Student: The target here is an anti-sigma factor antagonist, a bacterial regulatory protein, and the binder is an antibody Fv with a heavy chain (HC) and a light chain (LC). How does the starting design sit?
Target: MATDTAHTRGPTTPAEPGRNVVRVSGEMDLEHAEELRASLRAALTRAPAGSDVVVDLQNSSFCDSSGLNVLLSARLWALERGQNLILAAPSHQMIRILELTEADRLFTYVPGIPG
Starting design: VH: DVQLQESGPSLVKPSQTLSLTCSVTGDSITNDAWSWIRKFPGNRLEYMGYVSYNGDTYYNPSLKSRISITRDTSKNQYYLDLNSVTTEDTATYYCANRNIDYWGQGTLVTVSA VL: DIVLTQSPATLSVTPGNSVSLSCRASQSISFSLHWYQQKSHESPRLLIKFASYLESGIPSRFSGSGSGTDFTLSINSVETEDFGMYFCQQSNNNPRTFGGGTKLEIK

Backbone model:
């Protein structure tokens, strides 16, 4: 049974889907790249200019060069609108790929959805 | 690592254009968006605007008719022009990156006759 | 524009004691609130990002909490190097805006 989470008292967590958060589930690879690209573009367009947009990666354990290219494209789109693309809870594998490609310094990281 | 340094005049006369340069080292300015922020006497901070990796700009509406932020990717520099200054534009001017986690040293610009 | 109101304007503390600084936003800014320290003759330094995440290299005596409109920066066991100005800054909307600052000074 769904709880009445819409009545959560006090500050609402930023993890709400309509609140500048994109939840990624599954692998960030060639097969899923275009769906991910469309999802990120839609989220960045919907979010206010200048806002922070969070990519929640807690349910995604794999990223290859196709997934990385989507993230890099989304970062450039965010910069065009003055937005900040934040990677939340990236897997150890994703961190390692970012470091090996020297792309790690291009992103902002948080260990999870704040709040 | 990434370093930012402001340069330009410390004194500008009213009605003139305030022009500043930010020199960026340790990264290409094409990898981020780059901001100007100022701090007035009395510790009030104001975000002025940014220029993005592709040359697109955002200006604080409070400054929109007077402000221009440009860049030169070959020199790895970006610039602030603030037109028609008054004594109310006296402030310390900072360059900063998009996330505002790298700041220049700041340069005090006094607007005075 | 989103107004950030910091309180108190000045906070006097004896080193070793703990303090809390408040930042209140005029509308919800979710978690997009950051804290900066500025000492005399220095540039601001990022302490806390996204309300609660400590920036690399910042001592663990600094912590942040809050979301929505009410945010707190806490300093456990203030050290002499901590005196200076503290600013909150929001990144939820353009233009980005800063609070008016809290001066932390020796009692």
């Amino acid at each position: 049974m769904a709880t009445d989470t819409a009545h959560t008292r006090g500050p609402t967590t930023p993890a709400e889907p309509g609140r500048n958060v994109v939840r990624v589930s599954g692998e960030m690879d060639l097969e899923h790249a275009e769906e991910l690209r469309a999802s990120l573009r839609a989220a960045l367009t919907r979010a206010p200019a200048g806002s922070d947009v969070v990519v929640d990666l807690q349910n995604s354990s794999f990223c290859d060069s196709s997934g990385l290219n989507v993230l890099l494209s989304a970062r450039l789109w965010a910069l065009e609108r003055g937005q900040n693309l934040i990677l939340a809870a990236p897997s150890h594998q994703m961190i390692r790929i970012l470091e090996l490609t020297e792309a790690d310094r291009l992103f902002t990281y948080v260990p999870g959805i704040p709040g | 690592d990434v370093q930012l340094q402001e340069s330009g005049p410390s004194l500008v006369k009213p009605s003139q254009t305030l022009s500043l340069t930010c020199s960026v080292t340790g990264d290409s300015i094409t990898n981020d968006a780059w901001s100007w922020i100022r701090k007035f006497p009395g510790n009030r901070l104001e975000y002025m605007g940014y220029v993005s990796y592709n040359g697109d700009t955002y200006y604080n509406p409070s400054l929109k008719s007077r402000i221009s932020i440009t860049r030169d990717t070959s020199k790895n520099q970006y610039y602030l022009d603030l037109n028609s200054v008054t004594t109310e534009d006296t402030a310390t001017y900072y360059c900063a990156n998009r996330n505002i986690d790298y700041w220049g040293q700041g340069t005090l610009v006094t607007v005075s006759a | 524009d989103i107004v950030l109101t910091q309180s108190p304007a000045t906070l006097s503390v004896t080193p070793g004691n703990s303090v809390s600084l408040s930042c209140r936003a005029s509308q919800s800014i979710s978690f997009s609130l950051h804290w900066y320290q500025q000492k005399s003759h220095e540039s601001p330094r990022l302490l806390i990002k996204f309300a609660s995440y400590l920036e690399s290299g910042i001592p663990s005596r600094f912590s942040g909490s809050g979301s929505g409109t009410d945010f707190t920066l806490s300093i456990n066991s203030v050290e002499t190097e901590d005196f200076g100005m503290y600013f909150c800054q929001q990144s939820n909307n353009n233009p980005r805006t800063f609070g008016g600052g809290t001066k932390l000074e020796i009692k």

Tutor: Everything we discuss, structures and outcomes alike, is computed by a model that judges the interface; nothing is measured, and whether any design really binds is unknown. Residues are numbered straight along each chain. In the model, HC Tyr53 covers the target's Leu76, Leu79 and Glu80, HC Asp27 forms a salt bridge with the target's Arg105, and HC Asn99 hydrogen-bonds to Asn84 and Thr108. On the other side, LC Phe50 and LC Tyr53 lie on a largely nonpolar patch that includes Val110 and Pro114, while LC Ser32 and LC Ser91 hydrogen-bond to Asp52. This design is the first current lead.

Student: LC Asn94 sits in CDR-L3. Will N94K let the binder engage the target more strongly?

Tutor: No, far less strongly, by prediction, so the lead stays. Asn94 rests against the target's Gly50. The model finds no reliable placement for Lys94, so there are no new contacts to compare. A long, charged chain may simply suit this spot poorly.

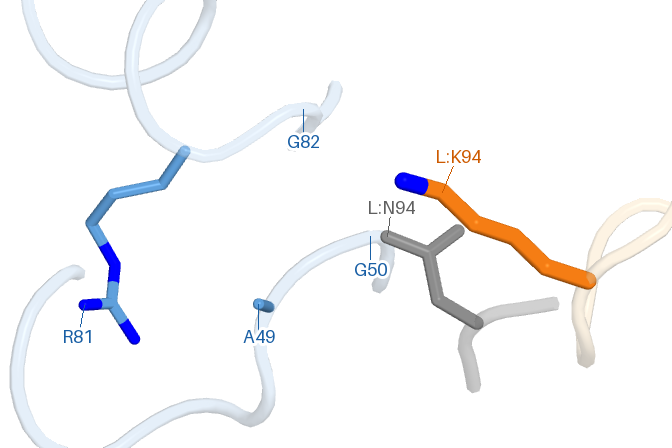
LC N94K beside target residues Ala49, Gly50, Arg81 and Gly82, with the old side chain gray, the new one orange and the target blue. The close-ups each come from a single predicted structure, whose polar contacts are dashed; the description keeps to bonds found in a majority of the models.

Student: Next, A33L in CDR-H1 of HC. Does that mutant gain or lose affinity compared with the current lead?

Tutor: It gains predicted affinity and becomes the current lead. Ala33 only grazes the target's Leu79, whereas Leu33 lies against both Leu79 and Gly82. The larger nonpolar side chain probably fills space that alanine leaves open. HC Arg98 loses a hydrogen bond to the backbone of Gln83, but the predicted gain survives that.

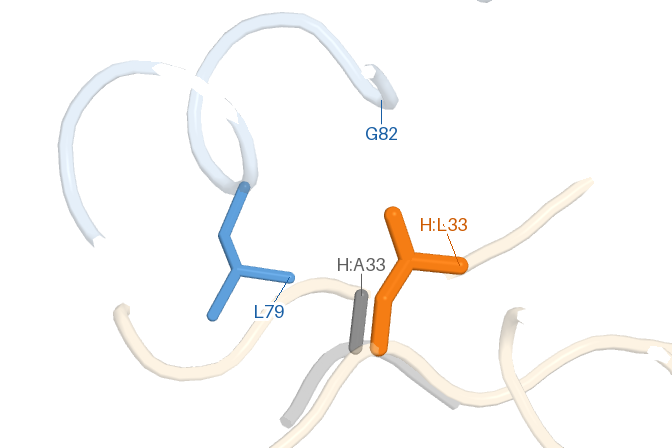
HC A33L, shown with target residues Leu79 and Gly82.

Student: Should I expect Y53M, in CDR-H2 of HC, to leave binding intact, or change it?

Tutor: Change it, much for the worse, according to the model; the lead keeps its tyrosine. Tyr53 covers the target's Leu76, Leu79 and Glu80 and hydrogen-bonds to Glu80. Met53 gets no dependable placement. Methionine is nonpolar but has neither the aromatic ring nor the hydroxyl, and that may be what hurts.

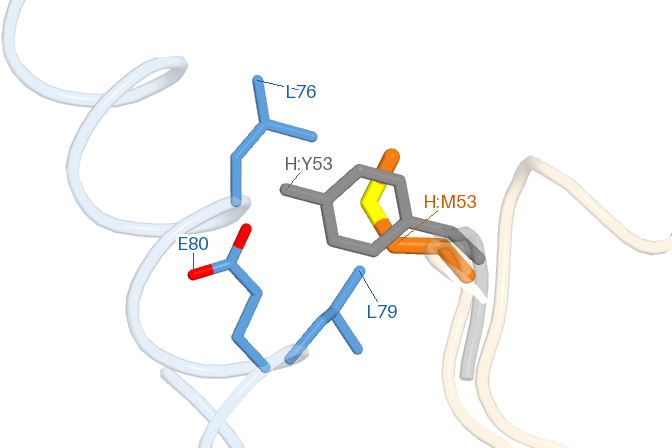
HC Y53M, shown with target residues Leu76, Leu79 and Glu80.

Student: Is the LC N93L mutant, in CDR-L3, worse at binding than the current lead?

Tutor: No, the two are predicted to be comparable, and the edit isn't carried forward. Asn93 lightly touches the target's Pro48, Ala49 and Gly50; Leu93 settles against Pro48. The contacts don't explain why this firmer nonpolar contact brings no benefit.

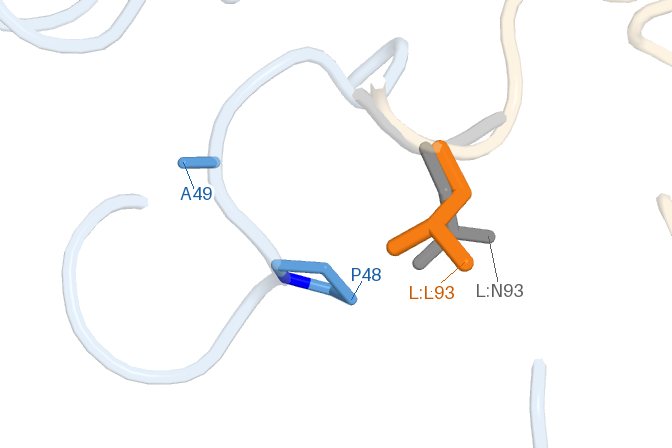
LC N93L, shown with target residues Pro48 and Ala49.

Student: I'd like to ask, if I may, whether R96W in CDR-L3 of LC is bad news for binding.

Tutor: No, it's very good news in the predictions: a large improvement, and the new current lead. In the previous lead, Arg96 has only slight contact with the target's Gly50 and Gly82. Trp96 lies on Gly50 and hydrogen-bonds to its backbone. HC Arg98 also gains hydrogen bonds to the backbones of Gly50 and Ser51, and contact with Gln83. The broad aromatic ring plausibly suits the exposed glycine, though the contacts can't say how much of the gain comes through Arg98.

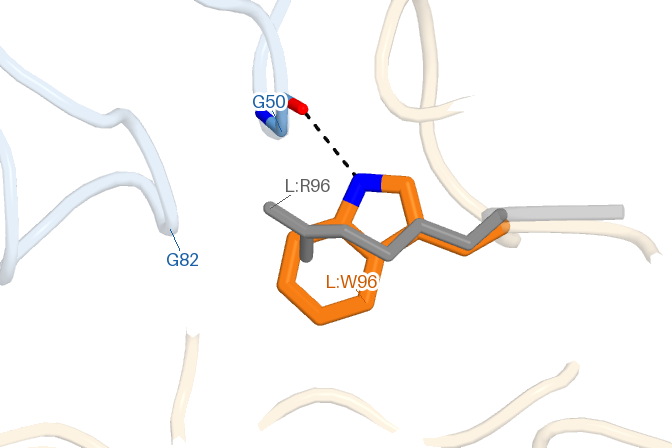
LC R96W, shown with target residues Gly50 and Gly82.

Student: That brings up HC Arg98 itself, in CDR-H3. Will R98S make the binder engage the target more strongly?

Tutor: No, less strongly, the model predicts, so arginine stays. Arg98 hydrogen-bonds to the backbones of the target's Gly50, Ser51 and Gly82, forms a salt bridge with Asp52, and touches Gln83 and Asn84. Ser98 keeps no steady contact, and closer packing of HC Leu33 on Leu79 doesn't make up for it. Serine is probably too short, and it has no charge to offer Asp52.

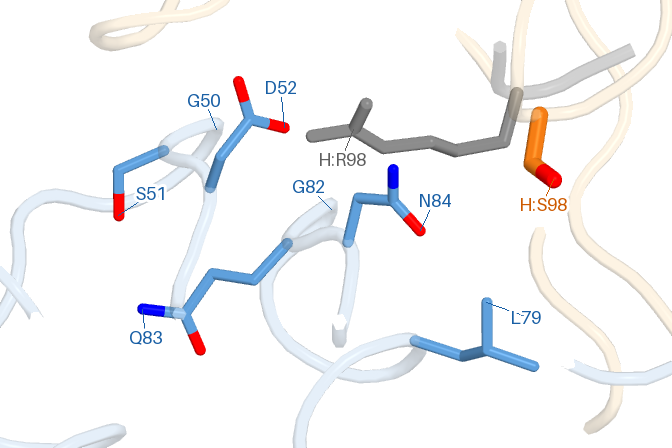
HC R98S, shown with target residues including Gly50, Ser51, Asp52 and Gly82.

Student: Now LC Tyr53, in CDR-L2. Does Y53R gain or lose affinity?

Tutor: It loses a great deal of predicted affinity, and the lead is unchanged. Tyr53 lies on the target's Val110, Pro111 and Pro114 and hydrogen-bonds to the backbone of Gly112. Arg53 has no placement the model trusts. A charged side chain is likely a poor match for such a nonpolar patch.

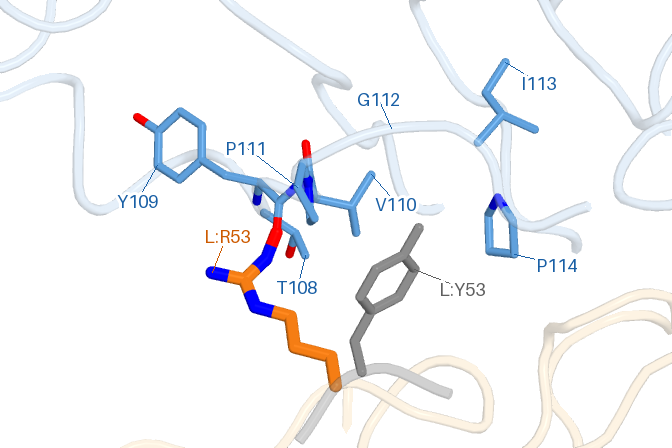
LC Y53R, shown with target residues including Val110, Pro111, Gly112 and Pro114.

Student: And N99T in CDR-H3 of HC: does it leave binding intact, or change it?

Tutor: It leaves predicted binding about intact, so the lead keeps asparagine. Asn99 hydrogen-bonds to the target's Asn84 and Thr108, while Thr99 only brushes them. HC Arg98 also loses its hydrogen bond to the backbone of Gly50. The contacts don't show why these losses cost so little.

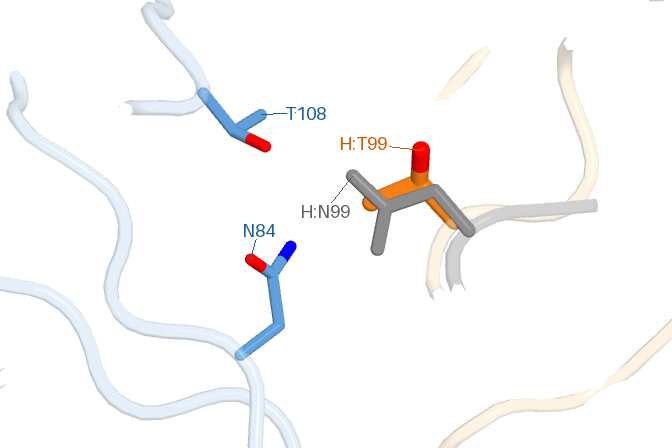
HC N99T, shown with target residues Asn84 and Thr108.

Student: Here two edits come together: D32F in CDR-H1 of HC and N94V in CDR-L3 of LC. Is this double mutant worse than the current lead?

Tutor: No, it's predicted to be better, and both edits carry forward. HC Asp32 has slight contact with the target's Arg75 and Leu79; Phe32 lies on Arg105 and Leu106. LC Asn94, now beside Ala49 and joined to it backbone to backbone, gives way to Val94 with the same contacts. Elsewhere, HC Asp27 adds packing on Arg105 and HC Leu33 on Leu79, while HC Arg98 loses contact with Gln83. The aromatic ring's new contacts may help, but the edits weren't separated, so neither earns the credit alone.

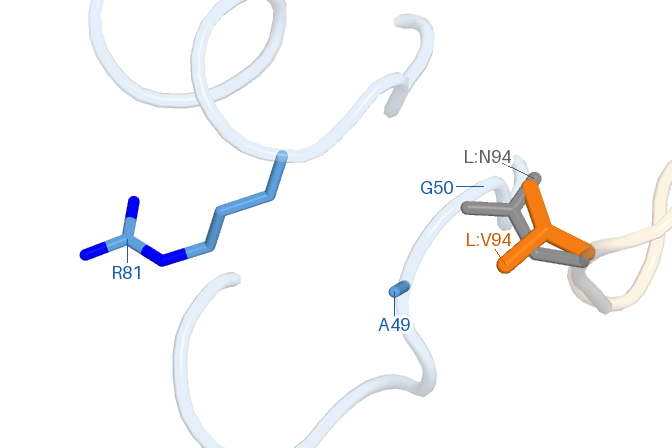
LC N94V, one of the two edits, shown with target residues Ala49, Gly50 and Arg81.

Student: Might N92S, in CDR-L3 of LC, be bad news for binding?

Tutor: Neither good nor bad: the prediction is about level, and the edit is left out. Asn92 and Ser92 both make only light contact with the target's Pro48, Ala49, Gly50 and Ser51. One small polar residue replaces another where little is at stake, which may be why HC Asn31 losing contact with Leu106, and HC Arg98 its hydrogen bond to the backbone of Ser51, are the only notable changes.

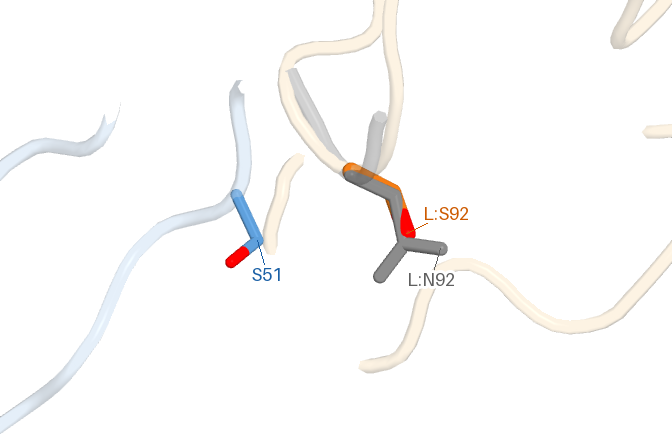
LC N92S, shown with target residue Ser51.

Student: Will F50W, in CDR-L2 of LC, give a stronger grip on the target?

Tutor: No, about as strong a one, by prediction, so phenylalanine stays. Phe50 and Trp50 lie on the same target residues: Asp52, Ile86, Thr108, Val110 and Pro114. Both are aromatic, and the extra size seems to add nothing.

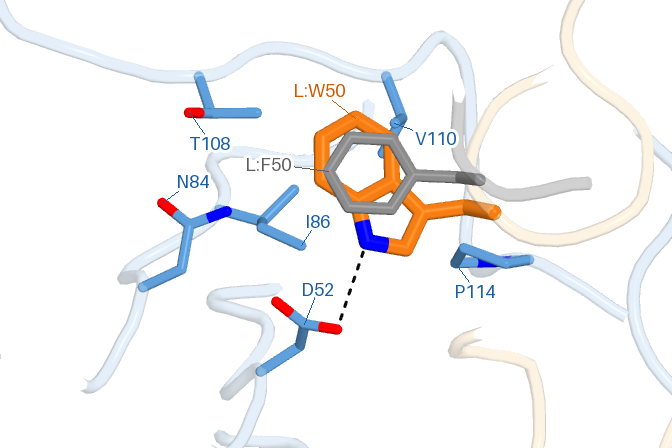
LC F50W, shown with target residues including Asp52, Ile86, Thr108 and Val110.

Student: Back to HC Tyr53. Arginine could offer Glu80 a positive charge, so does Y53R gain or lose affinity?

Tutor: It loses affinity, and by a wide margin in the model; tyrosine stays. Arg53 keeps contact with the target's Leu76 but not with Leu79 or Glu80. HC Ser52 and HC Asn54 move onto Glu80, yet Ser52 gives up its hydrogen bond to the backbone of Leu79, and LC Val94 loses its contacts with Ala49. As with methionine, the aromatic ring is gone, which is a plausible common cause.

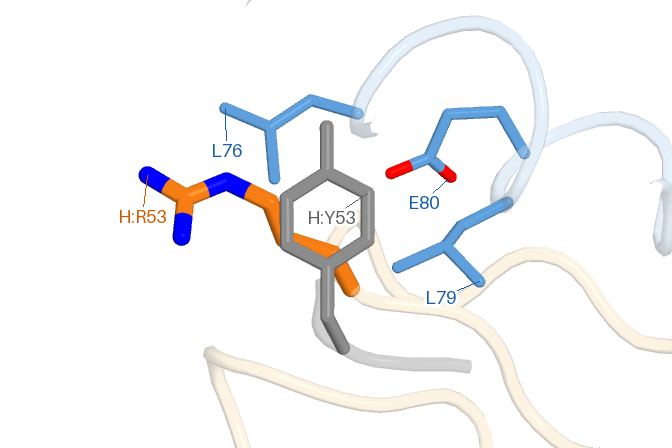
HC Y53R, shown with target residues Leu76, Leu79 and Glu80.

Student: R98K in HC keeps the positive charge. Does binding stay intact?

Tutor: No, it changes for the worse, the model predicts, and arginine remains. Lys98 merely skims the target's Asp52, Gly82, Gln83 and Asn84, without Arg98's salt bridge or backbone hydrogen bonds. Charge alone seems insufficient; arginine's larger head group can make more hydrogen bonds at once.

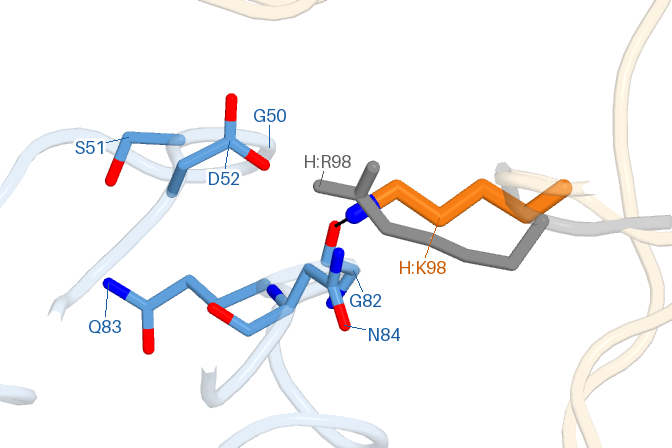
HC R98K, shown with target residues including Gly50, Ser51, Asp52 and Gly82.

Student: Another pair: S52Y in CDR-H2 of HC with S30A in CDR-L1 of LC. Is that mutant worse than the current lead?

Tutor: Yes, far worse, on the model's reckoning, and neither edit is kept. HC Ser52 hydrogen-bonds to the backbone of the target's Leu79; LC Ser30 has no steady contact. The model can't place either replacement with confidence. Tyrosine's bulk may crowd the site, but the pair leaves the blame unassigned.

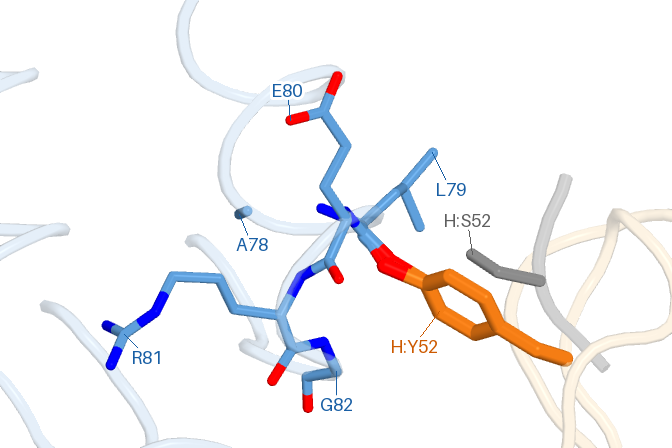
HC S52Y, one of the two edits, shown with target residues including Leu79, Glu80 and Gly82.

Student: And F50Y with Y53F, both in CDR-L2 of LC: bad news for binding?

Tutor: Neither good nor bad; predicted binding is about the same, so the lead stands. Tyr50 gains hydrogen bonds to the target's Asp52 and Asn84 but gives up contact with Thr108, Val110 and Pro114. Phe53 keeps Val110, Pro111 and Pro114 but loses the hydrogen bond to the backbone of Gly112. A hydroxyl appears at one position and vanishes at the other, so the effects may offset each other.

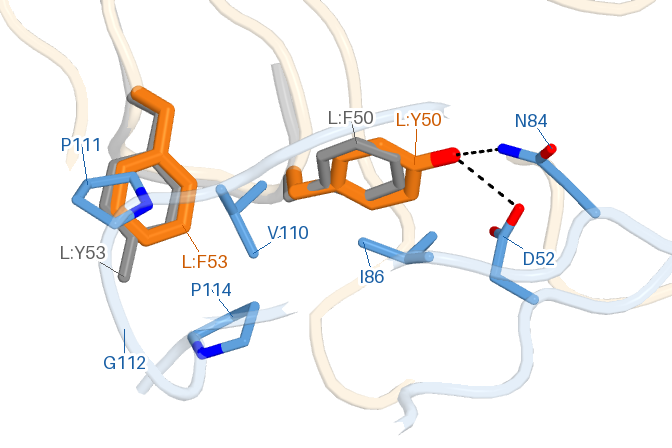
LC F50Y and Y53F, shown with target residues including Asp52, Asn84, Val110 and Gly112.

Student: So which design comes out on top?

Tutor: The one carrying HC A33L, HC D32F, LC R96W and LC N94V. It is predicted to be far better than the start, with a confidently modelled interface.
Best design: VH: DVQLQESGPSLVKPSQTLSLTCSVTGDSITNFLWSWIRKFPGNRLEYMGYVSYNGDTYYNPSLKSRISITRDTSKNQYYLDLNSVTTEDTATYYCANRNIDYWGQGTLVTVSA VL: DIVLTQSPATLSVTPGNSVSLSCRASQSISFSLHWYQQKSHESPRLLIKFASYLESGIPSRFSGSGSGTDFTLSINSVETEDFGMYFCQQSNNVPWTFGGGTKLEIK

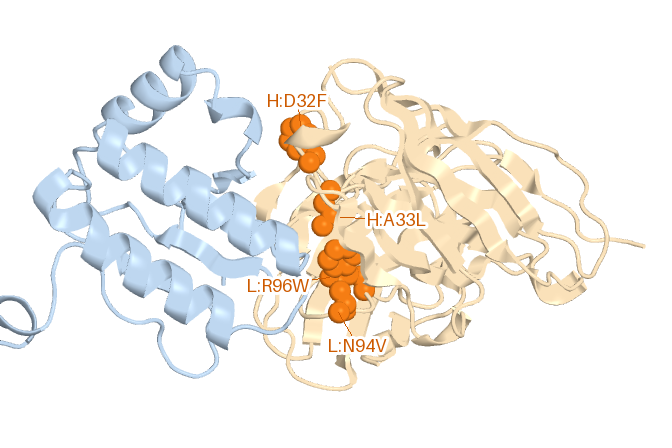
The whole complex, with the target pale blue, the binder pale orange and the side chains that differ from the start as orange spheres.

Student: What, then, does this target want from a binder?

Tutor: The predictions favor a tyrosine at HC 53, over Leu76, Leu79 and Glu80; neither methionine nor arginine replaces it. They favor arginine at HC 98, reaching Asp52 and nearby backbone, where serine and lysine both fall short. Leucine at HC 33 suits Leu79 and Gly82, and tryptophan at LC 96 suits Gly50. Phenylalanine at HC 32, against Arg105 and Leu106, looks promising, but it was only tried alongside LC N94V.

On the light chain, keep LC 50 and LC 53 aromatic: Phe or Trp serves at 50, and swapping Phe and Tyr between the two positions costs little. Avoid arginine at LC 53 and lysine at LC 94. Be wary of bulk at HC 52, though that warning rests on a paired edit. LC 92, LC 93 and HC 99 tolerate the changes tried, so they offer less to work with. HC Asp27, LC Ser32 and LC Ser91 make polar contacts that were never varied, so their importance remains open.